# Designing a minibinder for a bacterial Rrf2 family regulator

The target, an Rrf2 family transcriptional regulator: MLLSQRCEYAIRTALYLAAADRGGYVAVREISEALNIPRPFLAKTVQDLTGAGVFTSMRGPAGGLALARPAGQITLKEVVLAVDGADIFTECVLGLPGCGDRKPCPLHEQWAPARARVHDMFAGATLADTAARTLAGDFRLALAREAA

The starting binder, 67 residues long: DDYTDEDRLLMADPDEFMEVAIEIIELQKQGKYKEAHELVMYLVRKYRLSEEFAEELVEEVEEYLNQ

The predicted pose of the binder on its target:
Amino acid sequence: MLLSQRCEYAIRTALYLAAADRGGYVAVREISEALNIPRPFLAKTVQDLTGAGVFTSMRGPAGGLALARPAGQITLKEVVLAVDGADIFTECVLGLPGCGDRKPCPLHEQWAPARARVHDMFAGATLADTAARTLAGDFRLALAREAA
Amino acid sequence: DDYTDEDRLLMADPDEFMEVAIEIIELQKQGKYKEAHELVMYLVRKYRLSEEFAEELVEEVEEYLNQ
């Protein structure tokens, strides 16, 4: 998988908050249930993204999570950097240190353009724009629930 | 105090929590329920959670691991 599971959860959580559009805090239990993510996994995501200034939290029974800045000012790249760091945007596909134009691995000519396109996708996508597509209909952030 | 159980979970060490939760689940599978309960109480005391909440979180981890 291109993204770590932690990073997957972080993006899905950030988009959920962007789509909620309430001006208030969203309870962790609500996010956990909506996205089918265990709360202990969300705790790590919350700590990472709060530390990076992407989330803010409020304690107490009325508390929860919110985006710390407007959703139109937060890119998917910023979320990935906060959780997984820059490796997805800089690493050799074979994991060789120093793989680049001077000492490339055999796949570098093919991988470098693909990696740049991945970078551009994440850098060009805001939470606001991406969440608006979810609200528009045919896109999803969670597996379908079984019928209750 | 003002802190809920969920507030305290957000302040916990999530890597430790997951490791202990997995060990609790393994002990339960082995029928070692006394030992499993002692680890639940370790989480309760360390993170100041209610016992009911800690058990609920362990069940959430178990369901996740069985997917």
């Amino acid at each position: 998988m291109l993204l770590s599971q932690r990073c997957e959860y972080a993006i899905r959580t950030a988009l959920y908050l962007a789509a909620a559009d309430r001006g208030g805090y969203v309870a962790v239990r609500e996010i956990s249930e909506a996205l089918n993510i265990p709360r202990p996994f969300l705790a790590k995501t919350v700590q990472d993204l709060t530390g990076a200034g992407v989330f803010t939290s409020m304690r107490g029974p009325a508390g929860g999570l919110a985006l710390a800045r407007p959703a139109g000012q937060i890119t998917l790249k910023e979320v990935v950097l906060a959780v997984d760091g820059a490796d997805i945007f800089t690493e050799c596909v074979l994991g060789l240190p120093g793989c680049g134009d001077r000492k490339p691995c055999p796949l570098h000519e093919q991988w470098a353009p693909a990696r740049a396109r991945v970078h551009d996708m994440f850098a060009g996508a805001t939470l606001a724009d991406t969440a608006a597509r979810t609200l528009a209909g045919d896109f999803r952030l969670a597996l379908a629930r079984e019928a209750a | 105090d003002d802190y809920t159980d969920e507030d305290r979970l957000l302040m916990a060490d999530p890597d430790e929590f997951m490791e202990v939760a997995i060990e609790i689940i393994e002990l339960q599978k082995q029928g070692k329920y006394k030992e499993a309960h002692e680890l639940v109480m370790y989480l309760v005391r360390k993170y100041r959670l209610s016992e009911e909440f800690a058990e609920e979180l362990v069940e959430e981890v178990e369901e996740y691991l069985n997917q």

The site centers on the target's Pro38 and the helix running from Arg39 to Gln47, with a loop from Arg59 to Gly63 nearby. Binder helix 1 reaches both the helix and the loop, helix 2 lies against target Pro40, Phe41 and Lys44, and helix 4 gathers around target Arg39.

All structures and binding outcomes here are computer predictions, not measurements. Each mutant is built on, and compared with, the best design so far, called the reference. Changes always refer to binder residues.

## 1. What does Tyr3→Asp/Asp7→Val/Glu56→Arg/Glu60→Arg do?

Predicted affinity falls sharply, and the mutant cannot be placed reliably. In the reference, binder Glu56 and Glu60 form salt bridges with target Arg39, which arginines would probably repel. Binder Tyr3 and Asp7, both against target Arg59, are replaced too, so the cause may be shared.

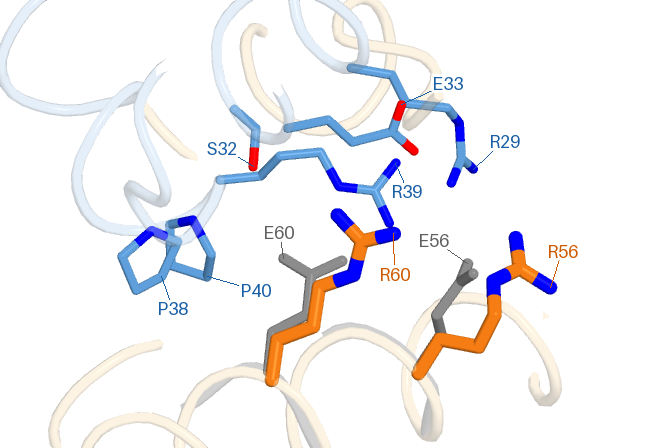
Glu56→Arg/Glu60→Arg overlaid on the reference pose near target Arg39, with old side chains gray, new ones orange and target residues blue. Dashes in these pictures mark polar contacts in a single prediction; a bond that most other predictions lack is treated as absent in the text.

## 2. How does Glu6→Leu/Leu10→Arg fare?

It is expected to be a much weaker binder, with no dependable pose. Binder Glu6 pairs with target Arg39, which leucine cannot do. Binder Leu10 rests on target Val28, Ala43 and Val46, a nonpolar patch likely to suit a charged arginine poorly.

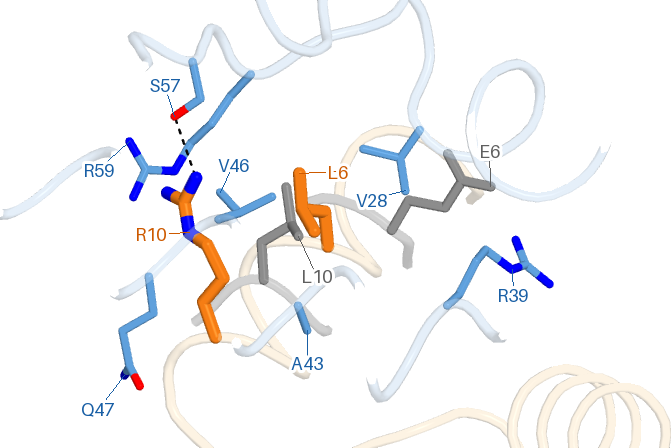
Glu6→Leu/Leu10→Arg beside target Val28, Arg39, Ala43 and Val46.

## 3. What follows from Pro14→Trp/Glu60→Val?

The pair is computed to be highly unfavorable, leaving the binding position uncertain. Valine cannot keep binder Glu60's salt bridge and hydrogen bond to target Arg39. Tryptophan also adds considerable bulk where binder Pro14 meets target Lys44 and Gln47. Either could be responsible.

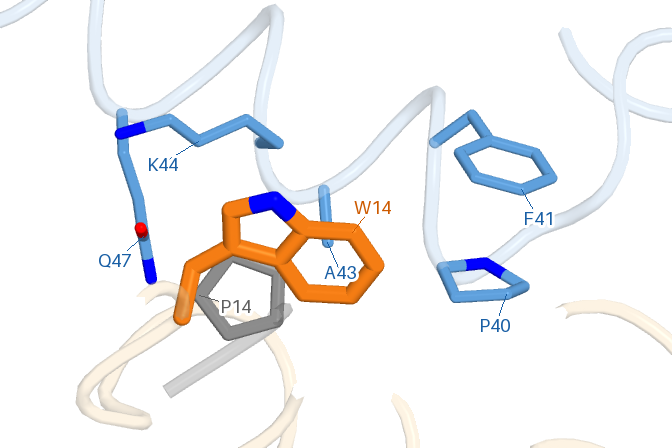
Pro14→Trp near target Pro40, Lys44 and Gln47.

## 4. What is the effect of Ala12→Arg/Glu60→Lys?

Predicted affinity is far lower, and no convincing complex emerges. Binder Ala12 bonds to target Gln47 through its backbone, which arginine could in principle still do. The likelier problem is binder Lys60, which puts positive charge beside target Arg39.

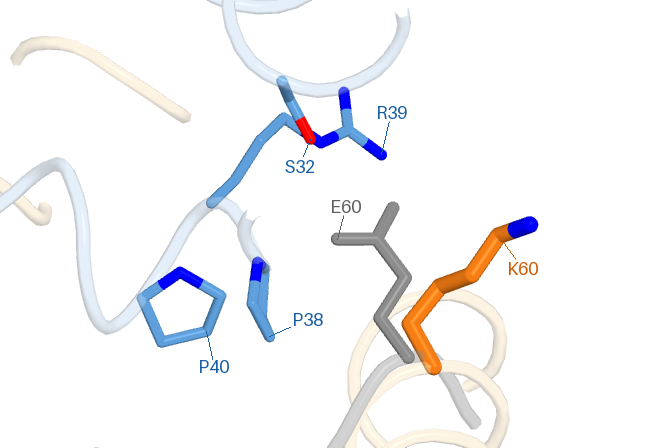
Glu60→Lys superimposed on the reference pose beside target Pro38, Arg39 and Pro40.

## 5. What does Met11→Asp/Pro14→Phe do?

Predicted affinity rises greatly, and this mutant becomes the reference. Binder Met11 only grazed target Gln47, whereas Asp11 forms a salt bridge with target Arg59. Binder Phe14 keeps proline's contact with target Lys44 and trades Gln47 for Pro40 and Phe41, whose rings offer a natural surface for an aromatic side chain. Both changes plausibly help.

Elsewhere, binder Glu60 settles against target Pro38 and Arg39, while binder Tyr64 loses its hydrogen bond to target Gln5.

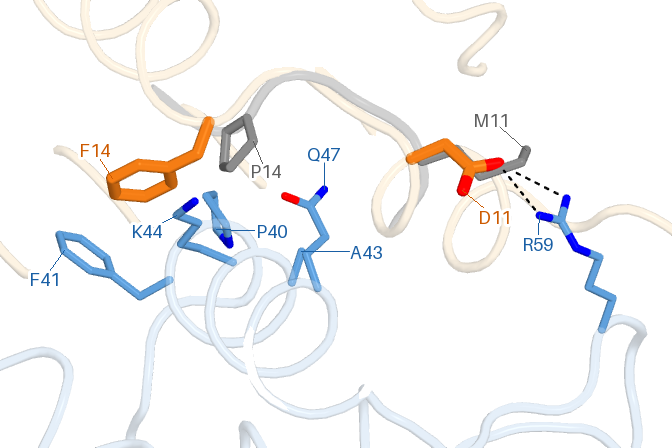
Met11→Asp/Pro14→Phe with target Pro40, Phe41, Lys44 and Arg59.

## 6. How does Glu6→Asp/Leu9→Ala/Met18→His/Leu57→Phe compare?

The set is predicted to be very damaging, and its pose is unreliable. Binder Leu9 and Leu57 both touch target Arg39 and Pro40, so alanine may leave a gap and phenylalanine may crowd them. Binder Asp6 has less reach toward Arg39 than glutamate, and His18 puts a polar group where methionine met target Phe41.

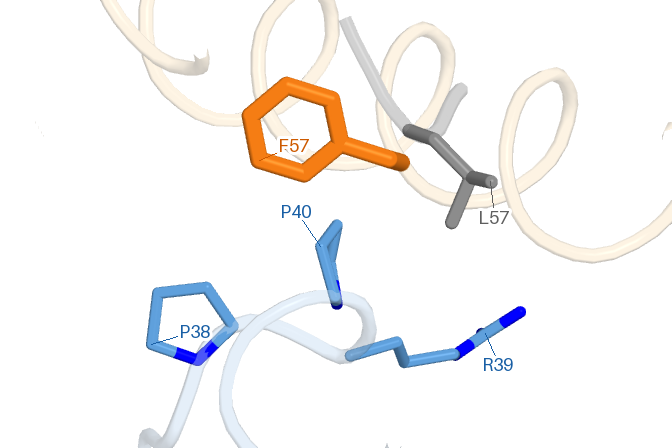
Leu57→Phe next to target Pro38, Arg39 and Pro40.

## 7. What happens with Asp2→Glu/Leu57→Met?

These changes are predicted to be tolerated, with no clear gain, so the reference stays. Binder position 2 hardly reaches the target loop with either acid. Binder Met57 covers target Arg39 and Pro40 as leucine did, suggesting that a flexible nonpolar chain of similar size can do the same job.

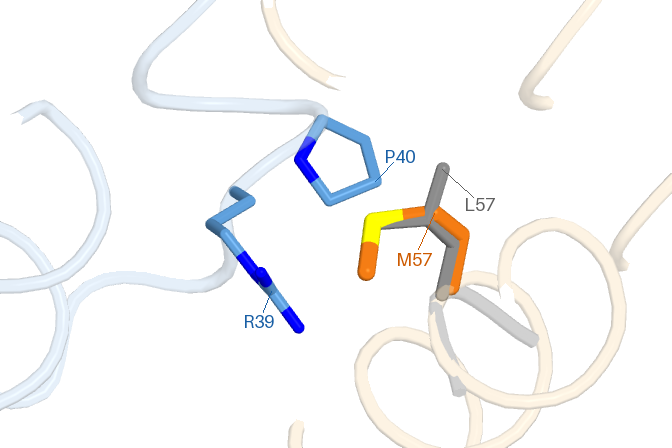
Leu57→Met with target Arg39 and Pro40.

## 8. What about Ile22→Lys/Leu57→Met?

Predicted affinity is essentially unchanged, and the reference is kept. Binder position 22 makes no lasting target contact before or after, and Met57 again lies against target Arg39 and Pro40. As in mutant 7, binder Val61 gains contact with Pro40 while Phe53 leaves Arg39, perhaps an even trade.

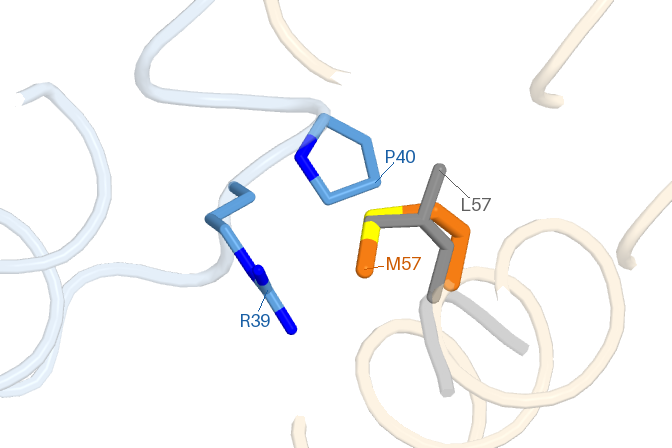
Leu57→Met beside target Arg39 and Pro40.

## 9. How does Tyr3→Trp/Phe14→Trp fare?

This is expected to be a far weaker binder. Yet binder Trp3 still touches target Arg59, and Trp14 keeps target Pro40, Phe41 and Lys44, even adding a hydrogen bond to Pro40's backbone. The contacts do not explain the drop, though the larger rings may fit less comfortably.

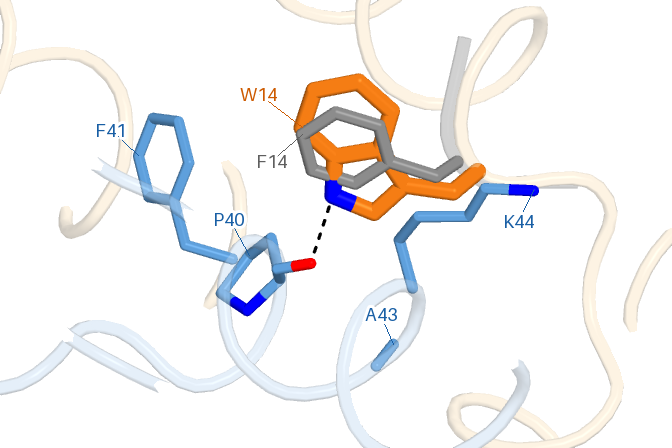
Phe14→Trp among target Pro40, Phe41, Ala43 and Lys44.

## 10. What comes of Leu9→Phe/Asp11→Ile/Ala12→Thr/Tyr64→Met?

Predicted affinity falls steeply, with no trustworthy pose. Isoleucine cannot keep binder Asp11's salt bridge to target Arg59, and methionine removes the Tyr64 ring from target Pro38 and Phe41. Binder Phe9 may crowd target Arg39, Pro40 and Ala43, while Thr12 adds branching beside the backbone bond to target Gln47.

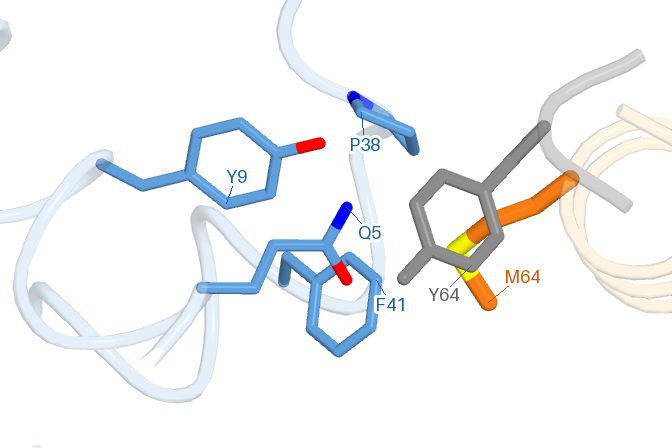
Tyr64→Met near target Gln5, Tyr9, Pro38 and Phe41.

## 11. What does Phe14→Ser/Gln28→Arg/Glu51→Ile/Glu59→Gln do?

The combination is computed to be unfavorable. Binder Ser14 still touches target Lys44 and hydrogen-bonds to the backbone of Pro40, but no longer covers Pro40 and Phe41. Binder positions 28, 51 and 59 stay off the interface, so the missing ring is the likeliest cause. New hydrogen bonds from binder Tyr64 to target Gln5 and Tyr9 apparently do not compensate.

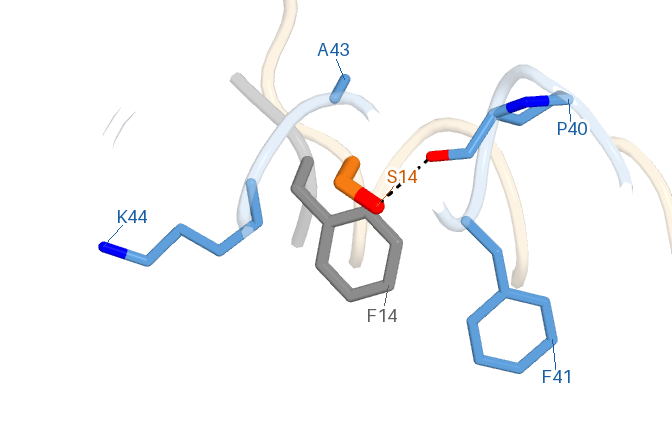
Phe14→Ser with target Pro40, Phe41 and Lys44.

## 12. What is the result of Asp2→Pro/Asp11→Met/Phe14→Thr/Leu49→Phe?

Predicted affinity is lower. Binder Met11 gives up the salt bridge to target Arg59, and Thr14 touches target Ala43 and Lys44 but leaves Pro40 and Phe41. Binder Pro2 and Phe49 make no sustained contact. The losses at 11 and 14 seem to outweigh a new salt bridge between binder Asp15 and target Lys44.

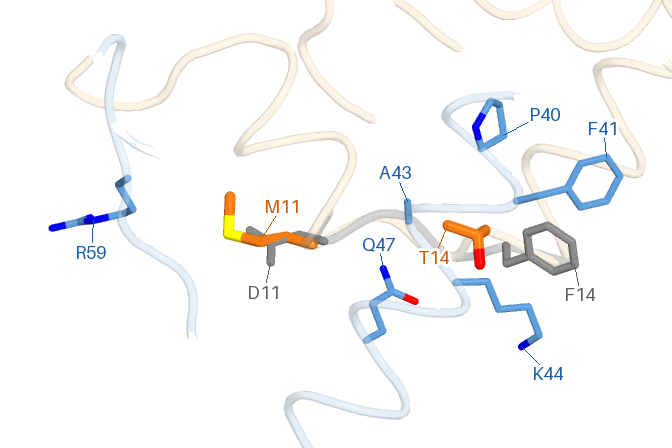
Asp11→Met/Phe14→Thr near target Pro40, Phe41, Lys44 and Arg59.

## 13. How does Asp2→Glu/Glu6→Lys/Ala12→Leu/Gln30→Asn compare?

It is expected to be a stronger binder and becomes the reference. Binder position 6 leaves target Arg29 and its salt bridge with Arg39. As lysine, it lies along target Pro61 and hydrogen-bonds to the backbone of Gly60 and Gly63, whose carbonyl oxygens suit an amino group. Binder Leu12 keeps the backbone bond to target Gln47 and adds nonpolar contact with Pro40.

Binder Tyr3 gains target Pro61 and binder Tyr64 gains target Tyr9, while binder Thr4 leaves the loop. Binder Glu2 and Asn30 are off the interface, so Lys6, Leu12 or both probably supply the gain.

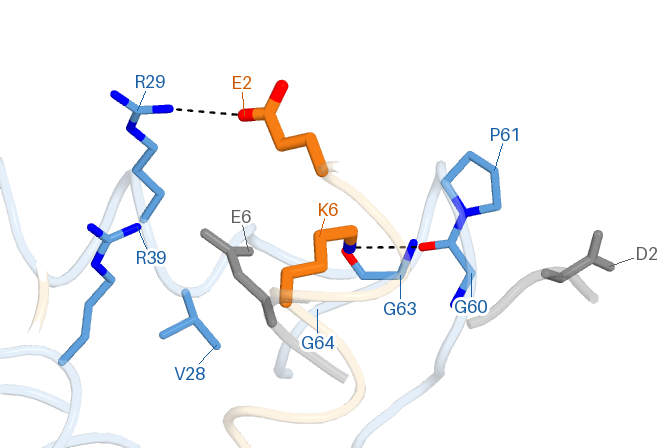
Asp2→Glu/Glu6→Lys with target Arg39, Gly60, Pro61 and Gly63.

## 14. What happens with Glu2→Asp/Lys6→Ser/Leu9→Phe/Leu12→Met?

Predicted affinity is much lower, and the complex is poorly defined. Serine is probably too short to reach the target loop as binder Lys6 does. Binder Phe9 again adds bulk by target Arg39 and Ala43, and Met12 alters the side chain touching target Pro40. Binder position 2 had no steady contact to lose.

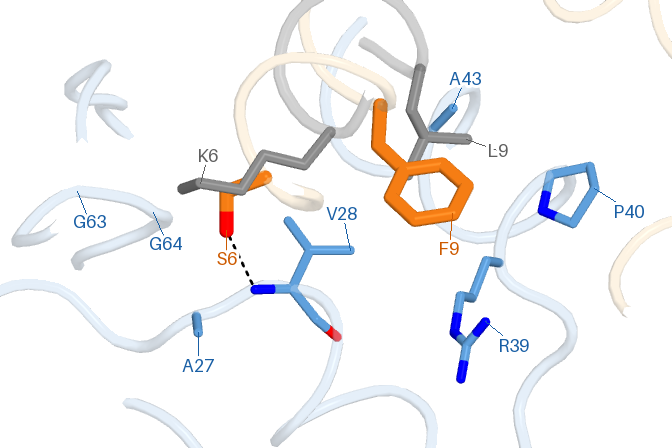
Lys6→Ser/Leu9→Phe near target Val28, Arg39, Ala43 and Gly63.

## 15. What follows from Lys6→Met/Asp7→Ser/Asp11→Thr/Tyr64→Val?

The set is computed to be strongly unfavorable. Binder Met6, lacking an amino group, leaves the target loop for Val28 and Arg39. Binder Ser7 loses aspartate's hold on target Arg59 and Gly60, and Thr11 cannot form the Arg59 salt bridge. Binder Val64 keeps target Pro38 and Phe41 but loses Gln5 and Tyr9. Both ends of the interface thus appear to loosen.

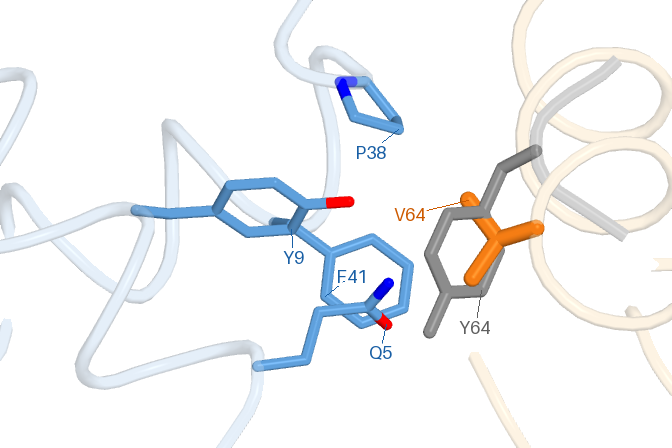
Tyr64→Val with target Gln5, Tyr9, Pro38 and Phe41.

## 16. How does Lys6→Arg/Leu10→Met/Phe14→Tyr/Phe53→Leu fare?

These changes are predicted to be severely damaging, and the binder finds no reliable position. Each is chemically conservative, but each alters a contact: binder Lys6 with the target loop, Leu10 with target Val46, Phe14 with target Pro40 and Phe41, and Phe53 with target Arg39. Exact shape may matter, though no culprit can be singled out.

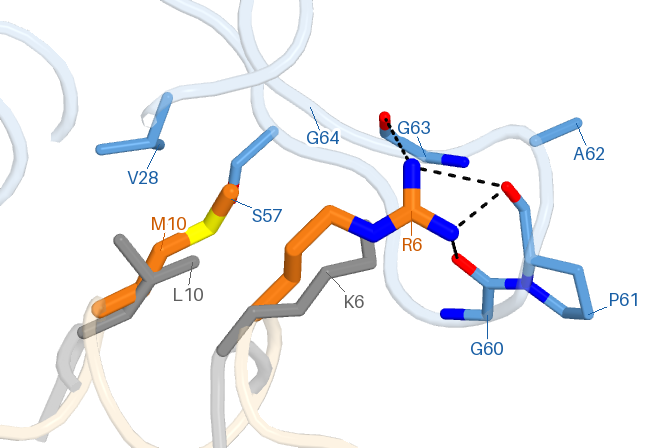
Lys6→Arg/Leu10→Met near target Val28, Gly60, Pro61 and Gly63.

## 17. What does Asp7→Glu/Asp11→Glu/Phe53→Tyr/Tyr64→Ser do?

Predicted affinity falls a long way. Binder Glu7 gains a salt bridge to target Arg59, but Glu11 loses its own, and Lys6 no longer bonds to target Gly60. Binder Tyr53 still meets target Arg39. Binder Ser64 only brushes target Pro38 and Phe41, where tyrosine also covered Gln5 and Tyr9. The lost ring and rearranged loop contacts may both contribute.

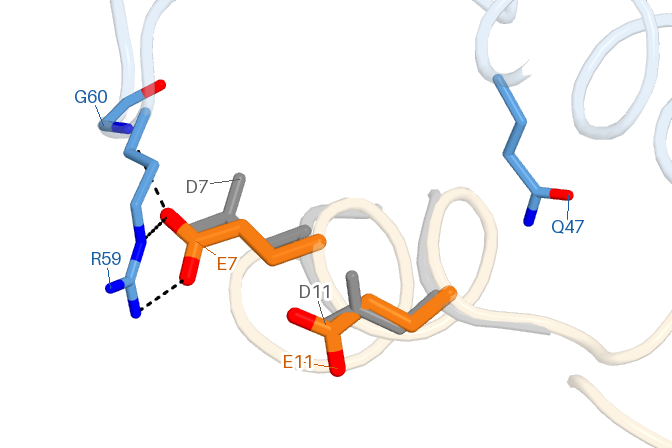
Asp7→Glu/Asp11→Glu beside target Gln47, Arg59 and Gly60.

## 18. What is the effect of Glu60→Ile/Tyr64→Gln?

The mutant is expected to be a much weaker binder, and its placement is uncertain. Isoleucine can make neither of binder Glu60's polar bonds to target Arg39. Glutamine lacks the broad face that binder Tyr64 presents to target Gln5, Tyr9, Pro38 and Phe41, so two neighboring anchors are probably weakened together.

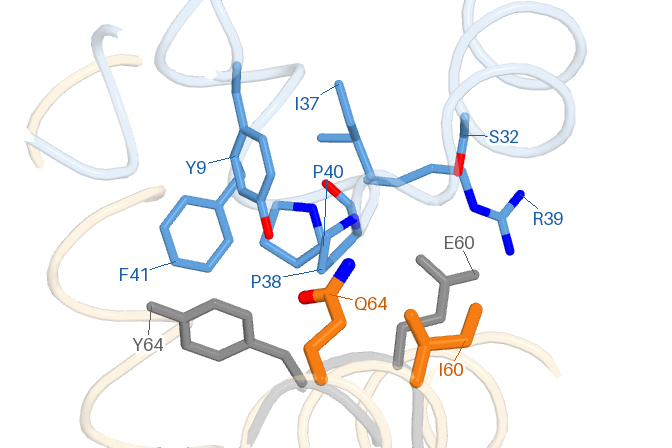
Glu60→Ile/Tyr64→Gln laid over the reference pose near target Tyr9, Pro38, Arg39 and Phe41.

## 19. What comes of Lys6→Leu/Asp7→Arg/Leu12→Arg/Glu63→Asp?

Predicted affinity is far lower, without a credible pose. Binder Leu6 cannot make lysine's hydrogen bonds to the target loop, and Arg7 would likely repel target Arg59. Binder Arg12 replaces a nonpolar neighbor of target Pro40 with a charged one, while binder position 63 lies outside the reference interface.

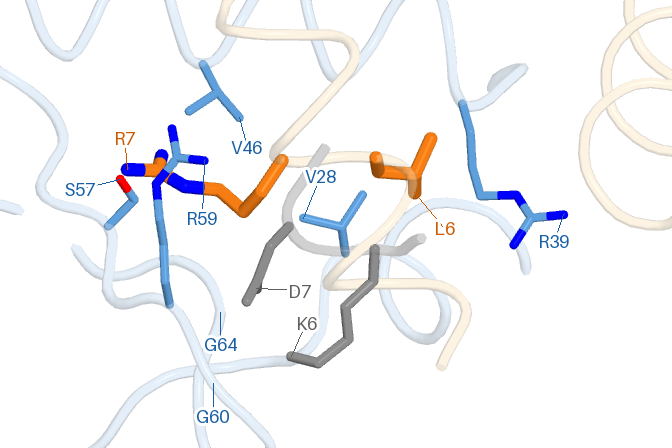
Lys6→Leu/Asp7→Arg overlaid on the reference pose near target Val28, Arg59 and Gly60.

## What this target wants

The best design is mutant 13, which carries Asp2→Glu/Glu6→Lys/Met11→Asp/Ala12→Leu/Pro14→Phe/Gln30→Asn. Its interface is modelled with confidence, and its predicted affinity is far higher than that of the starting binder.

Its sequence: DEYTDKDRLLDLDFDEFMEVAIEIIELQKNGKYKEAHELVMYLVRKYRLSEEFAEELVEEVEEYLNQ

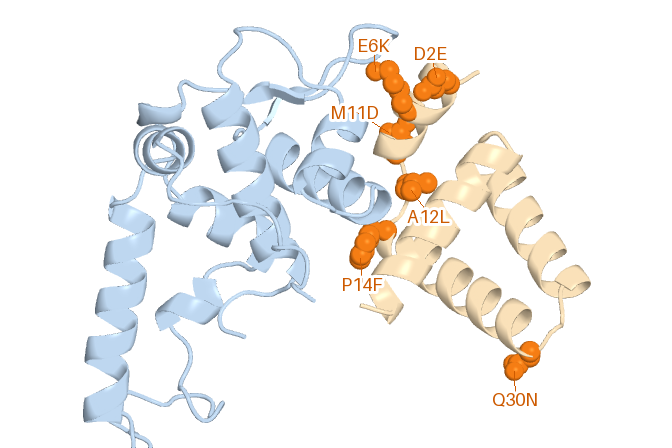
The whole final complex, with the target pale blue, the binder pale orange and side chains that differ from the start as orange spheres.

Every mutant combines changes, so preferences at single positions are inferences. The predictions favor acids facing the target's arginines: binder Glu56 and Glu60 at Arg39, and Asp7 and Asp11 at Arg59. They also favor binder Lys6, which reaches the backbone of target Gly60 and Gly63.

Around target Pro38, Pro40 and Phe41, they favor nonpolar cover from binder Phe14, Tyr64, Leu12, Phe17 and Met18, with leucine or methionine at 57. Binder Leu9 against target Arg39 and Ala43, and Leu10 against target Val46, are best retained.

The predictions argue against replacing binder Glu60, putting positive side chains against the target's arginines, or removing the ring at binder position 64. At binder position 14, mutants with either smaller or larger side chains fare worse, so the predictions favor phenylalanine itself.